Mutation by mutation: a minibinder against a PsbP protein

The target is a PsbP protein from Flavobacteriaceae, and the binder is a minibinder of 93 residues.

Target sequence: MKKTIIGIIIIFLSGLKLFSQNTYTVDKFNISFETTEKLEFSLVETENVASFENDNVAVDIEIIPIEQESKKFRKNLKKGAKEIAKDFGLKKIKDGGKLLKVDNGYYVKGLDFDEGTKYPVIIIAALNYDKGIAYEISIDCYNLNETESNRIINSIKLVK

Starting binder sequence: DPKRRERIRRLLKSALKKILRLQQALEEAEADGASDAVIDYLRNQLGLNKAYFAANRDVFADFLKDHEDSIFAGPEDAELRAVLDDLIEEFGN

The predicted pose of the binder on its target:
């Protein structure tokens, strides 16, 4: 009885991290995401790029006018995300899926290298027809597990 | 930090590629006699990508001090080196 209760408490305490979220909103880009990670701005935010990071993860968001994106990109976001990942030199690129909270969004997962150590990089392609914005987003998962990185992906949403 | 260095390499190379593509698109548009609106749009987009480099030049310069060759791995990257050299002349000292 006591060992079972202790096991349940350990699992529950491990789960508390998953419910404590910080929201990061880029108002000028009409987009937000959430994570348990405490992030700071990584690089100087410009008119078209915003960057967030800590020791465990980095999130880079670029916007492009939707009319500038190719017909192939708008027509097939999966292929668009794969092409971005390939252009970045990522390896072992795999399909991810549609974004949960964005009607026109898709992500893929790839690997990049850090002095012989592989780490996951997620590439996201998304569209905001209301604002005329296309998004190219990368998530560098230096020290995140798949559950933690999937939470970030599933939190991405468009904001007014 | 080696992980941040790899990310910085990728961001810088991507910026150089975008500047190169926009320069080529602008040259083609001017040669084809494109409208003032198209040319102004391409110039504005080129300016945004150059502004990204300029805004983060200290980070990129620190990276380039010891790691410049990691961006230009092959002969196909020769045009990217020319873009970088022009940006350093424009925004560096």
């Amino acid at each position: 009885m006591k060992k079972t209760i202790i096991g349940i408490i350990i699992i529950f305490l491990s789960g508390l991290k998953l419910f404590s979220q910080n929201t990061y909103t880029v108002d000028k880009f009409n987009i937000s995401f959430e994570t348990t990670e405490k992030l700071e701005f990584s690089l100087v935010e410009t008119e078209n790029v915003a960057s967030f990071e800590n020791d465990n993860v980095a999130v880079d968001i670029e916007i492009i006018p939707i009319e500038q994106e190719s017909k192939k990109f708008r027509k097939n976001l999966k292929k668009g995300a794969k092409e971005i990942a390939k252009d970045f030199g990522l390896k072992k690129i795999k399909d991810g899926g549609k974004l949960l909270k964005v009607d026109n969004g898709y992500y893929v997962k790839g690997l990049d290298f850090d002095e012989g150590t592989k780490y996951p990089v997620i590439i996201i392609a998304a569209l905001n027809y209301d604002k005329g914005i296309a998004y190219e987003i990368s998530i560098d998962c230096y020290n995140l597990n798949e559950t933690e990185s999937n939470r970030i992906i599933n939190s991405i949403k468009l904001v007014k | 930090d080696p992980k941040r260095r790899e990310r910085i390499r990728r961001l810088l190379k991507s910026a150089l590629k975008k500047i190169l593509r926009l320069q080529q698109a602008l040259e083609e548009a001017e040669a084809d006699g494109a409208s003032d609106a198209v040319i102004d749009y391409l110039r504005n987009q080129l300016g945004l990508n150059k502004a990204y480099f300029a805004a983060n030049r200290d980070v990129f310069a620190d990276f380039l001090k010891d790691h410049e060759d990691s961006i230009f791995a092959g002969p196909e990257d020769a045009e990217l080196r020319a873009v970088l050299d022009d940006l350093i002349e424009e925004f560096g000292n």

Every structure and every binding effect described here was computed, not measured in a laboratory.

The first mutant changes Lys3 to Val. Lys3 sits near the start of the binder's first helix, beside the target's Asp114, Tyr142 and Asn143. Its side chain hydrogen-bonds to Asn143 and to the backbone of Tyr142, while its own backbone hydrogen-bonds to Asp114. The mutation is predicted to be deleterious, so the starting design remains the current lead. Val3 keeps only its contact with Tyr142. Nearby, Arg4, Glu6 and Leu11 of the binder each lose a packing contact, although Arg4 gains a hydrogen bond to the backbone of the target's Ser42. A likely reason is that valine, short and nonpolar, cannot replace lysine's polar contacts or its positive charge beside an aspartate.

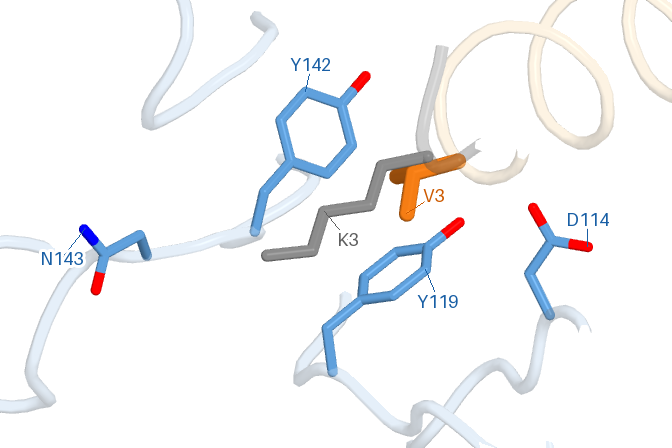
Lys3 to Val in close-up, with the old side chain in gray, the new one in orange, and the target's Asp114, Tyr119, Tyr142 and Asn143 in blue. These views use one predicted model apiece and draw its polar contacts as dashes; the description keeps to bonds found in a majority of the models.

The next mutant changes the same residue, Lys3, to Arg, again starting from the original design. The contacts at stake are the same: Asp114, Tyr142 and Asn143 on the target. This time the mutation is predicted to be neutral, and the current lead does not change. Arg3 forms a salt bridge with Asp114, reaches Tyr119, and still hydrogen-bonds to the backbone of Tyr142, but the hydrogen bond to Asn143 is gone. The binder's Asp1 also ends up near Asp114, an unfavorable pairing of like charges. The gains and losses may roughly cancel, with the positive charge preserved throughout.

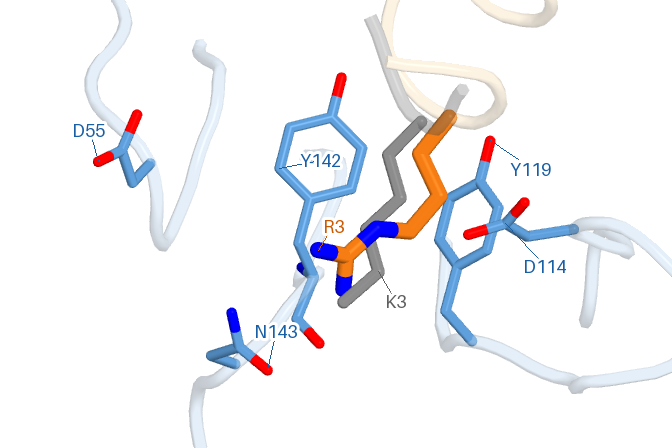
Lys3 to Arg in close-up, with the target's Asp55, Asp114, Tyr119, Tyr142 and Asn143.

Asn56 to Trp moves to the binder's second helix. Asn56 lies against the target's Leu43, and its side chain hydrogen-bonds to the backbone of Val44, in a loop of the target. The calculation strongly disfavors this mutant, which scores far below the current lead, so Asn56 stays. Trp56 touches Val44 but loses both the hydrogen bond and the contact with Leu43. Contacts made by Arg7, Leu11 and Lys17 on the first helix disappear as well. The probable problem is that tryptophan is much larger than asparagine and does not replace its hydrogen bond here.

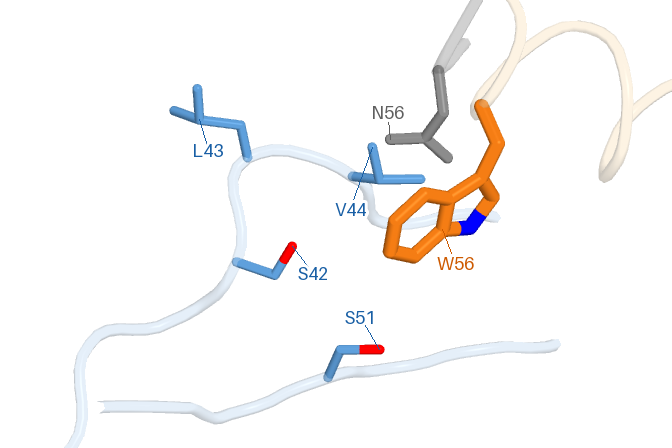
Asn56 to Trp in close-up, with the target's Ser42, Leu43, Val44 and Ser51.

Glu6 to Gln returns to the first helix. Glu6 rests against the target's Asp112, so two negatively charged side chains sit close together. The mutant is predicted to bind more tightly than the starting design, and it becomes the current lead. Gln6 hydrogen-bonds to both the side chain and the backbone of Asp112, and it also touches Asp114, Thr117 and Tyr119. Elsewhere, the binder's Arg9 gains a salt bridge with Asp114. The inferred benefit is that glutamine is nearly the same size as glutamate but carries no charge, which removes the repulsion while keeping a polar side chain.

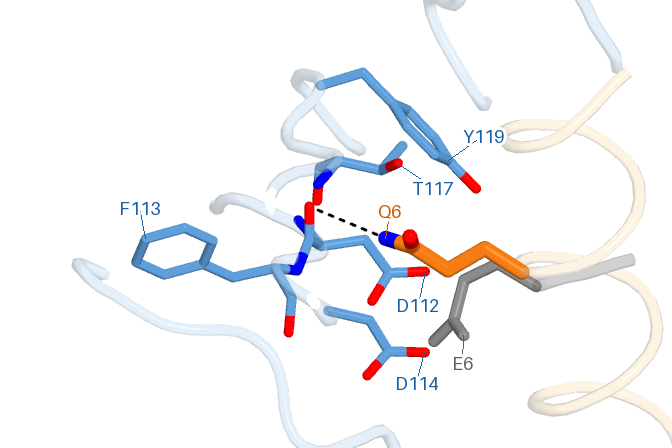
Glu6 to Gln in close-up, with the target's Asp112, Phe113, Asp114, Thr117 and Tyr119.

With Gln6 in place, the next mutation is Arg10 to Trp, on the same helix. Arg10 forms salt bridges with the target's Asp112 and Asp140, hydrogen-bonds to Tyr119 and lies against Phe88. The replacement is predicted to weaken binding by a large margin, and the current lead keeps Arg10. Trp10 still touches Phe88 and adds Ile84, but the salt bridges are gone. The whole binder also shifts in the model, and Lys3 and Gln6 lose hydrogen bonds. Tryptophan offers aromatic surface but no positive charge, which is probably a poor exchange next to two aspartates.

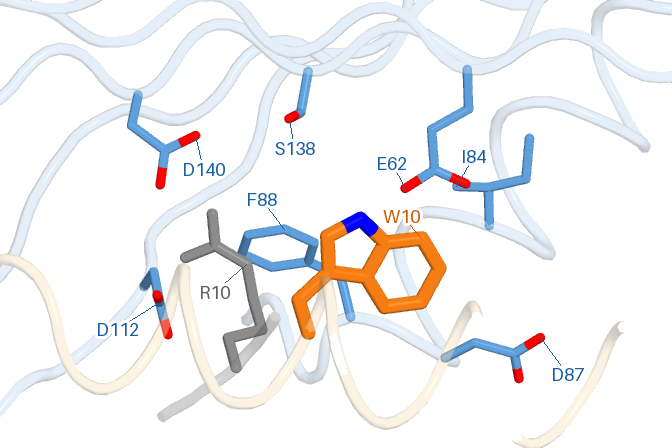
Arg10 to Trp in close-up, with the target's Glu62, Ile84, Asp87, Phe88, Asp112, Ser138 and Asp140.

Ser14 to His lies one helical turn further along. Ser14 is a small residue whose only listed contact is with the target's Phe88. The mutant scores level with the current lead, which therefore stays as it is. His14 keeps the contact with Phe88 and adds a hydrogen bond to Glu62, while Arg4 picks up several contacts of its own, including a salt bridge with Asp55. The contacts do not explain why these additions bring no predicted gain.

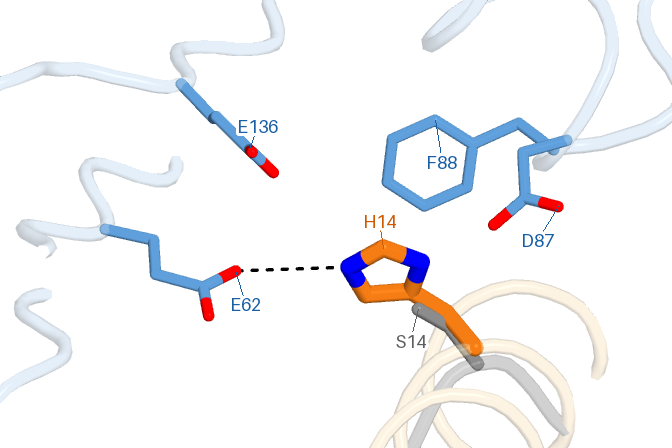
Ser14 to His in close-up, with the target's Glu62, Asp87, Phe88 and Glu136.

Tyr52 to Arg changes the middle of the second helix. Tyr52 lies against the target's Leu43, Thr46 and Val49, a mostly nonpolar patch. The mutation is predicted to be strongly deleterious, and Tyr52 is retained in the current lead. The model does not settle on a trustworthy placement for this mutant, so no new contacts can be read from it. One plausible reason is that arginine brings a charge, and no aromatic ring, to a place where tyrosine was touching leucine and valine.

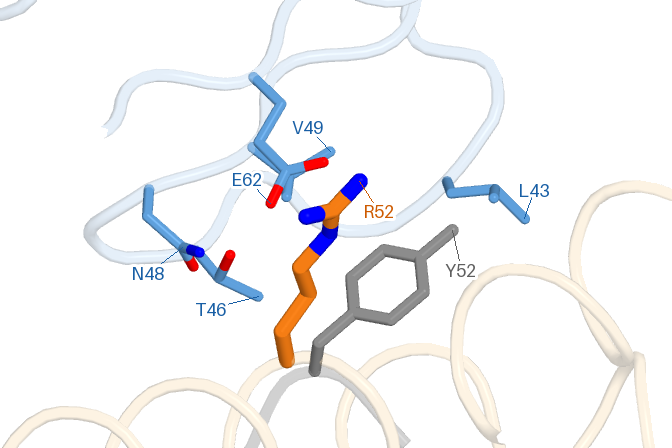
Tyr52 to Arg, laid onto the earlier design's pose, with the target's Leu43, Thr46, Asn48, Val49 and Glu62.

Tyr41 to His is closer to the start of the second helix. In the current lead, Tyr41 touches only Gln68 of the target. Exchanging it for histidine is predicted to be neutral, and the lead carries on with tyrosine. His41 touches Gln68 just as Tyr41 did, and the binder's Gln45 now reaches that residue too. Both side chains are aromatic rings with some polar character, which may be why the calculation hardly separates them.

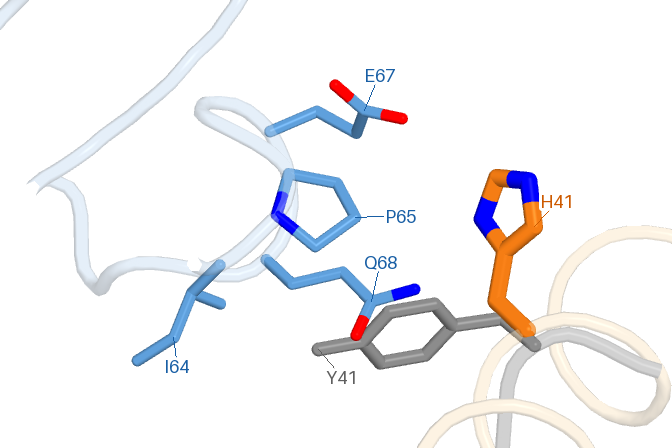
Tyr41 to His in close-up, with the target's Ile64, Pro65, Glu67 and Gln68.

Val38 to Arg sits one turn earlier on the same helix. Val38 has no steady contact with the target, although the acidic Glu67 is in the neighborhood. The calculation favors the mutant over the current lead, so Arg38 is carried forward alongside Gln6. Arg38 forms a salt bridge with Glu67 and lies against it. The neighboring Tyr41 also changes partners: it leaves Gln68, touches Glu67 and hydrogen-bonds to the backbone of Pro65. The likely gain comes from a long, positively charged side chain meeting a negative one where valine had made no lasting contact.

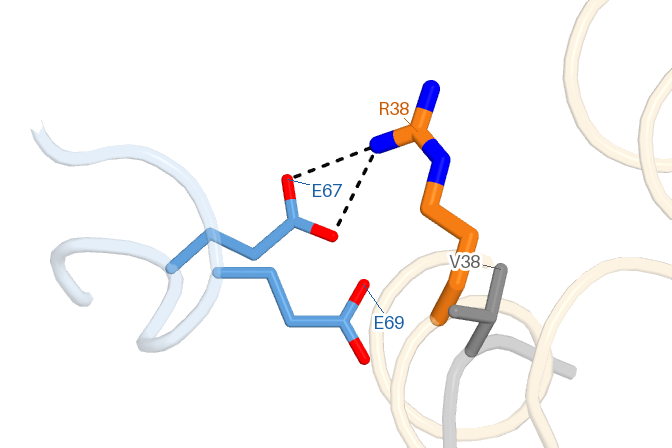
Val38 to Arg in close-up, with the target's Glu67 and Glu69.

Ser14 to His now appears again, this time in a lead that contains Arg38. As before, Ser14 touches only Phe88 of the target. The result is again predicted to be neutral, and serine stays in the current lead. His14 still lies against Phe88, but its hydrogen bond now goes to Asp87 rather than Glu62, and Arg10 gains a contact with Val121. That the histidine finds a different partner in each model suggests that neither hydrogen bond is firmly established.

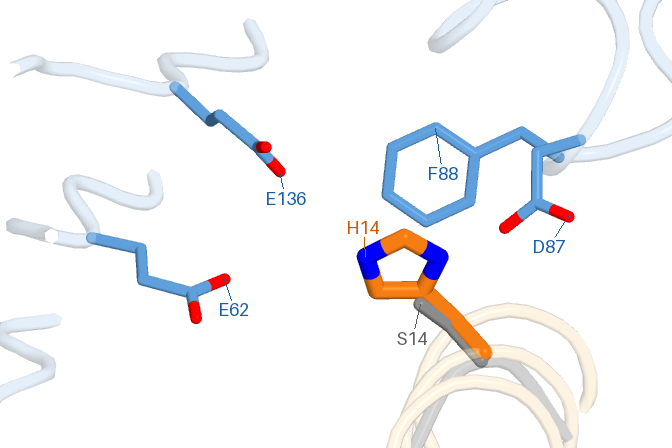
Ser14 to His in the newer lead, in close-up, with the target's Glu62, Asp87, Phe88 and Glu136.

Lys18 to Gln is further along the first helix. Lys18 forms salt bridges with two acidic residues of the target, Glu62 and Glu136. The mutant scores below the current lead, and Lys18 is kept. Gln18 retains a hydrogen bond to Glu62 but makes no listed contact with Glu136. On the second helix, Arg38 loses its salt bridge with Glu67, and Tyr41 slips back to Gln68. Losing the positive charge between two glutamates is a reasonable explanation, though the changes around Arg38 may contribute.

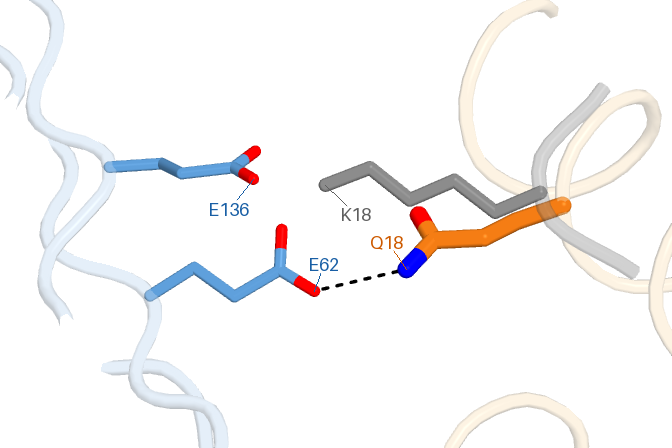
Lys18 to Gln in close-up, with the target's Glu62 and Glu136.

Asp32 to Ala falls near the end of the first helix, where Asp32 has no steady contact with the target. The predicted effect is neutral, and the current lead is unchanged. Ala32 makes no steady contact either. With nothing from the target within reach before or after, a small effect on the interface is unsurprising.

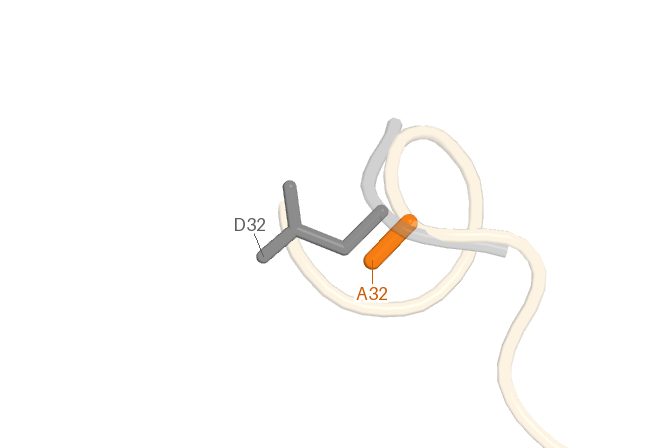
Asp32 to Ala in close-up, with no target residue close enough to be drawn.

Arg4 to Tyr brings the focus back to the start of the first helix. Arg4 lies against the target's Glu53 and forms a salt bridge with it. The mutation is predicted to destabilize the complex severely, so the current lead holds on to Arg4. Tyr4 still touches Glu53, but without the salt bridge, and Gln6 loses all its contacts with Asp112. Tyrosine has no positive charge to offer a glutamate, which probably accounts for part of the loss; the disturbance at Gln6 may account for more.

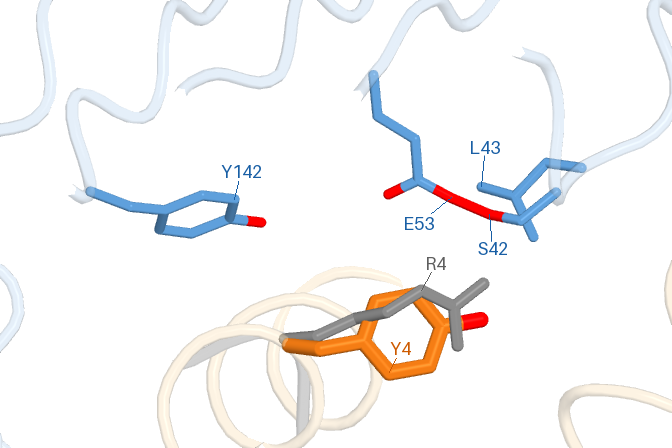
Arg4 to Tyr in close-up, with the target's Ser42, Leu43, Glu53 and Tyr142.

Leu48 to Phe is on the second helix, where Leu48 touches the target's Glu47 and Asn48. The mutant is neither favored nor disfavored by the calculation, and leucine remains in the current lead. Phe48 touches the same two residues. Arg4 gains a salt bridge with Asp55, while Gln6 loses its hydrogen bond to the backbone of Asp112. The larger ring seems to add nothing decisive beside these polar neighbors.

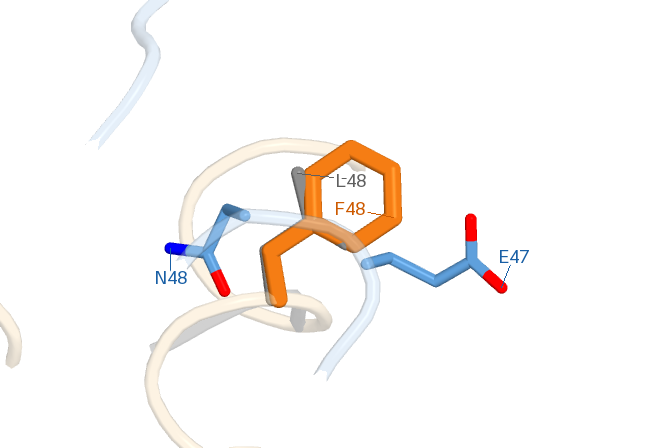
Leu48 to Phe in close-up, with the target's Glu47 and Asn48.

Leu22 to Tyr changes a first-helix residue that has no steady contact with the target. It too is predicted to be neutral, leaving the current lead in place. Tyr22 makes only a marginal contact with Ile64. Extra size alone appears to gain little here.

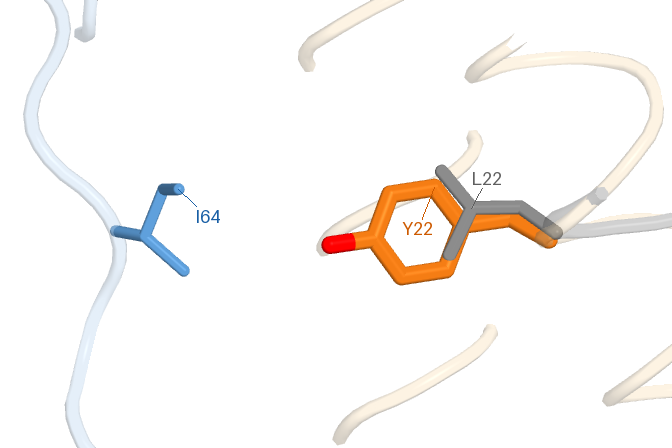
Leu22 to Tyr in close-up, with the target's Ile64.

Ser35 to Pro alters the loop between the binder's two helices. Ser35 hydrogen-bonds to the target's Glu69. The mutant scores about level with the current lead, which keeps its serine. Pro35 loses the hydrogen bond and grazes Glu69 at most. The inference is that this hydrogen bond contributes little to the predicted binding.

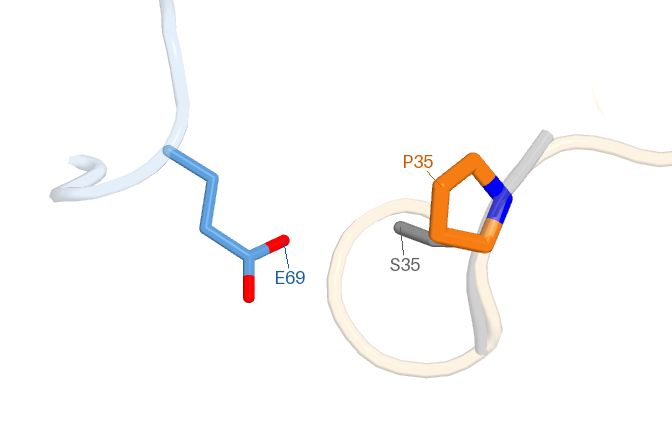
Ser35 to Pro in close-up, with the target's Glu69.

Val59 to Ile is near the far end of the interface on the second helix, where Val59 lies against the target's Leu43. The prediction is once more neutral, and valine stays. Ile59 makes the same contact with Leu43. The two side chains are both nonpolar and differ only slightly in size, which fits the result.

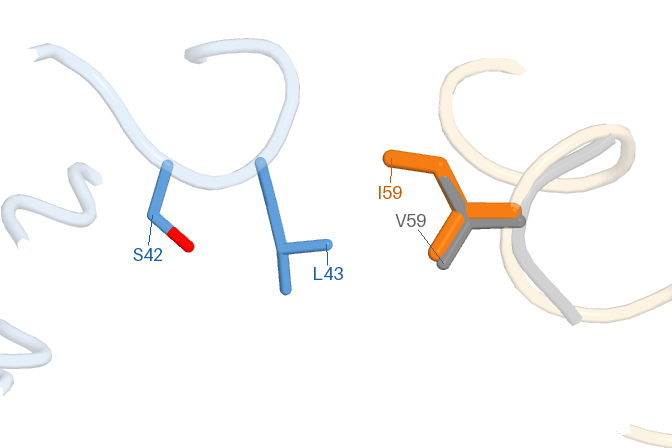
Val59 to Ile in close-up, with the target's Ser42 and Leu43.

That was the last trial. The overall best design is the one carrying Glu6 to Gln and Val38 to Arg, and it is predicted to bind far more tightly than the starting design. Each mutation was favored when it was added, though Val38 to Arg was tried only with Gln6 already present.

Final binder sequence: DPKRRQRIRRLLKSALKKILRLQQALEEAEADGASDARIDYLRNQLGLNKAYFAANRDVFADFLKDHEDSIFAGPEDAELRAVLDDLIEEFGN

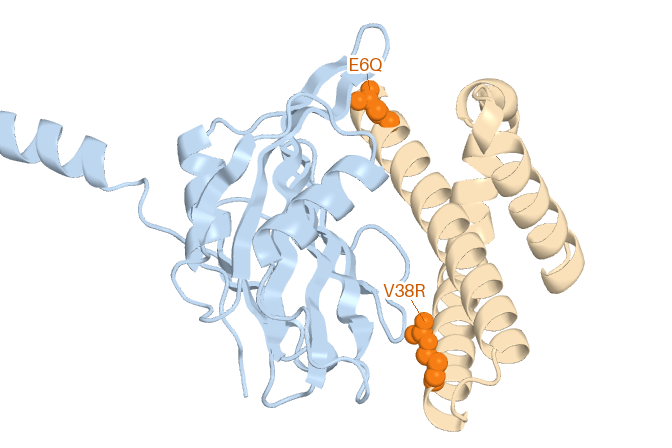
The whole final complex, with the target in pale blue, the binder in pale orange, and the side chains that differ from the start as orange spheres.

What does this target want from a binder? Above all, the predictions favor positive charge on the first helix, facing the target's acidic residues. Arg4 meets Glu53, Arg10 meets Asp112 and Asp140, and Lys18 meets Glu62 and Glu136. Every uncharged replacement tried at these positions was predicted to be worse, most severely at Arg4 and Arg10. Position 3 also appears to need a long, positively charged side chain: lysine and arginine score alike, while valine falls behind. Arg7 has salt bridges with Glu53 and Asp60 in the final model, but it was never varied, so its importance is untested.

Position 6 is a different case. Beside Asp112, uncharged glutamine is favored over glutamate, so a negative charge is best avoided there. At position 38, on the second helix, arginine is favored over valine, apparently because it can reach Glu67.

The rest of the second helix meets a less charged surface around Leu43, Val44, Thr46 and Val49. Here the predictions favor keeping Tyr52 rather than arginine, and Asn56, with its hydrogen bond to the backbone of Val44, rather than bulky tryptophan. Only one replacement was tried at each, so other side chains remain open questions. Position 59 accepts valine or isoleucine equally well.

Several positions look tolerant of the changes tried: 14, 22, 32, 35, 41 and 48. Some of those mutants gained contacts without any predicted improvement, a reminder that an extra contact is not in itself a better design. For this target, the predictions favor matching charge at the acidic positions first, and protecting the snug contacts of the second helix.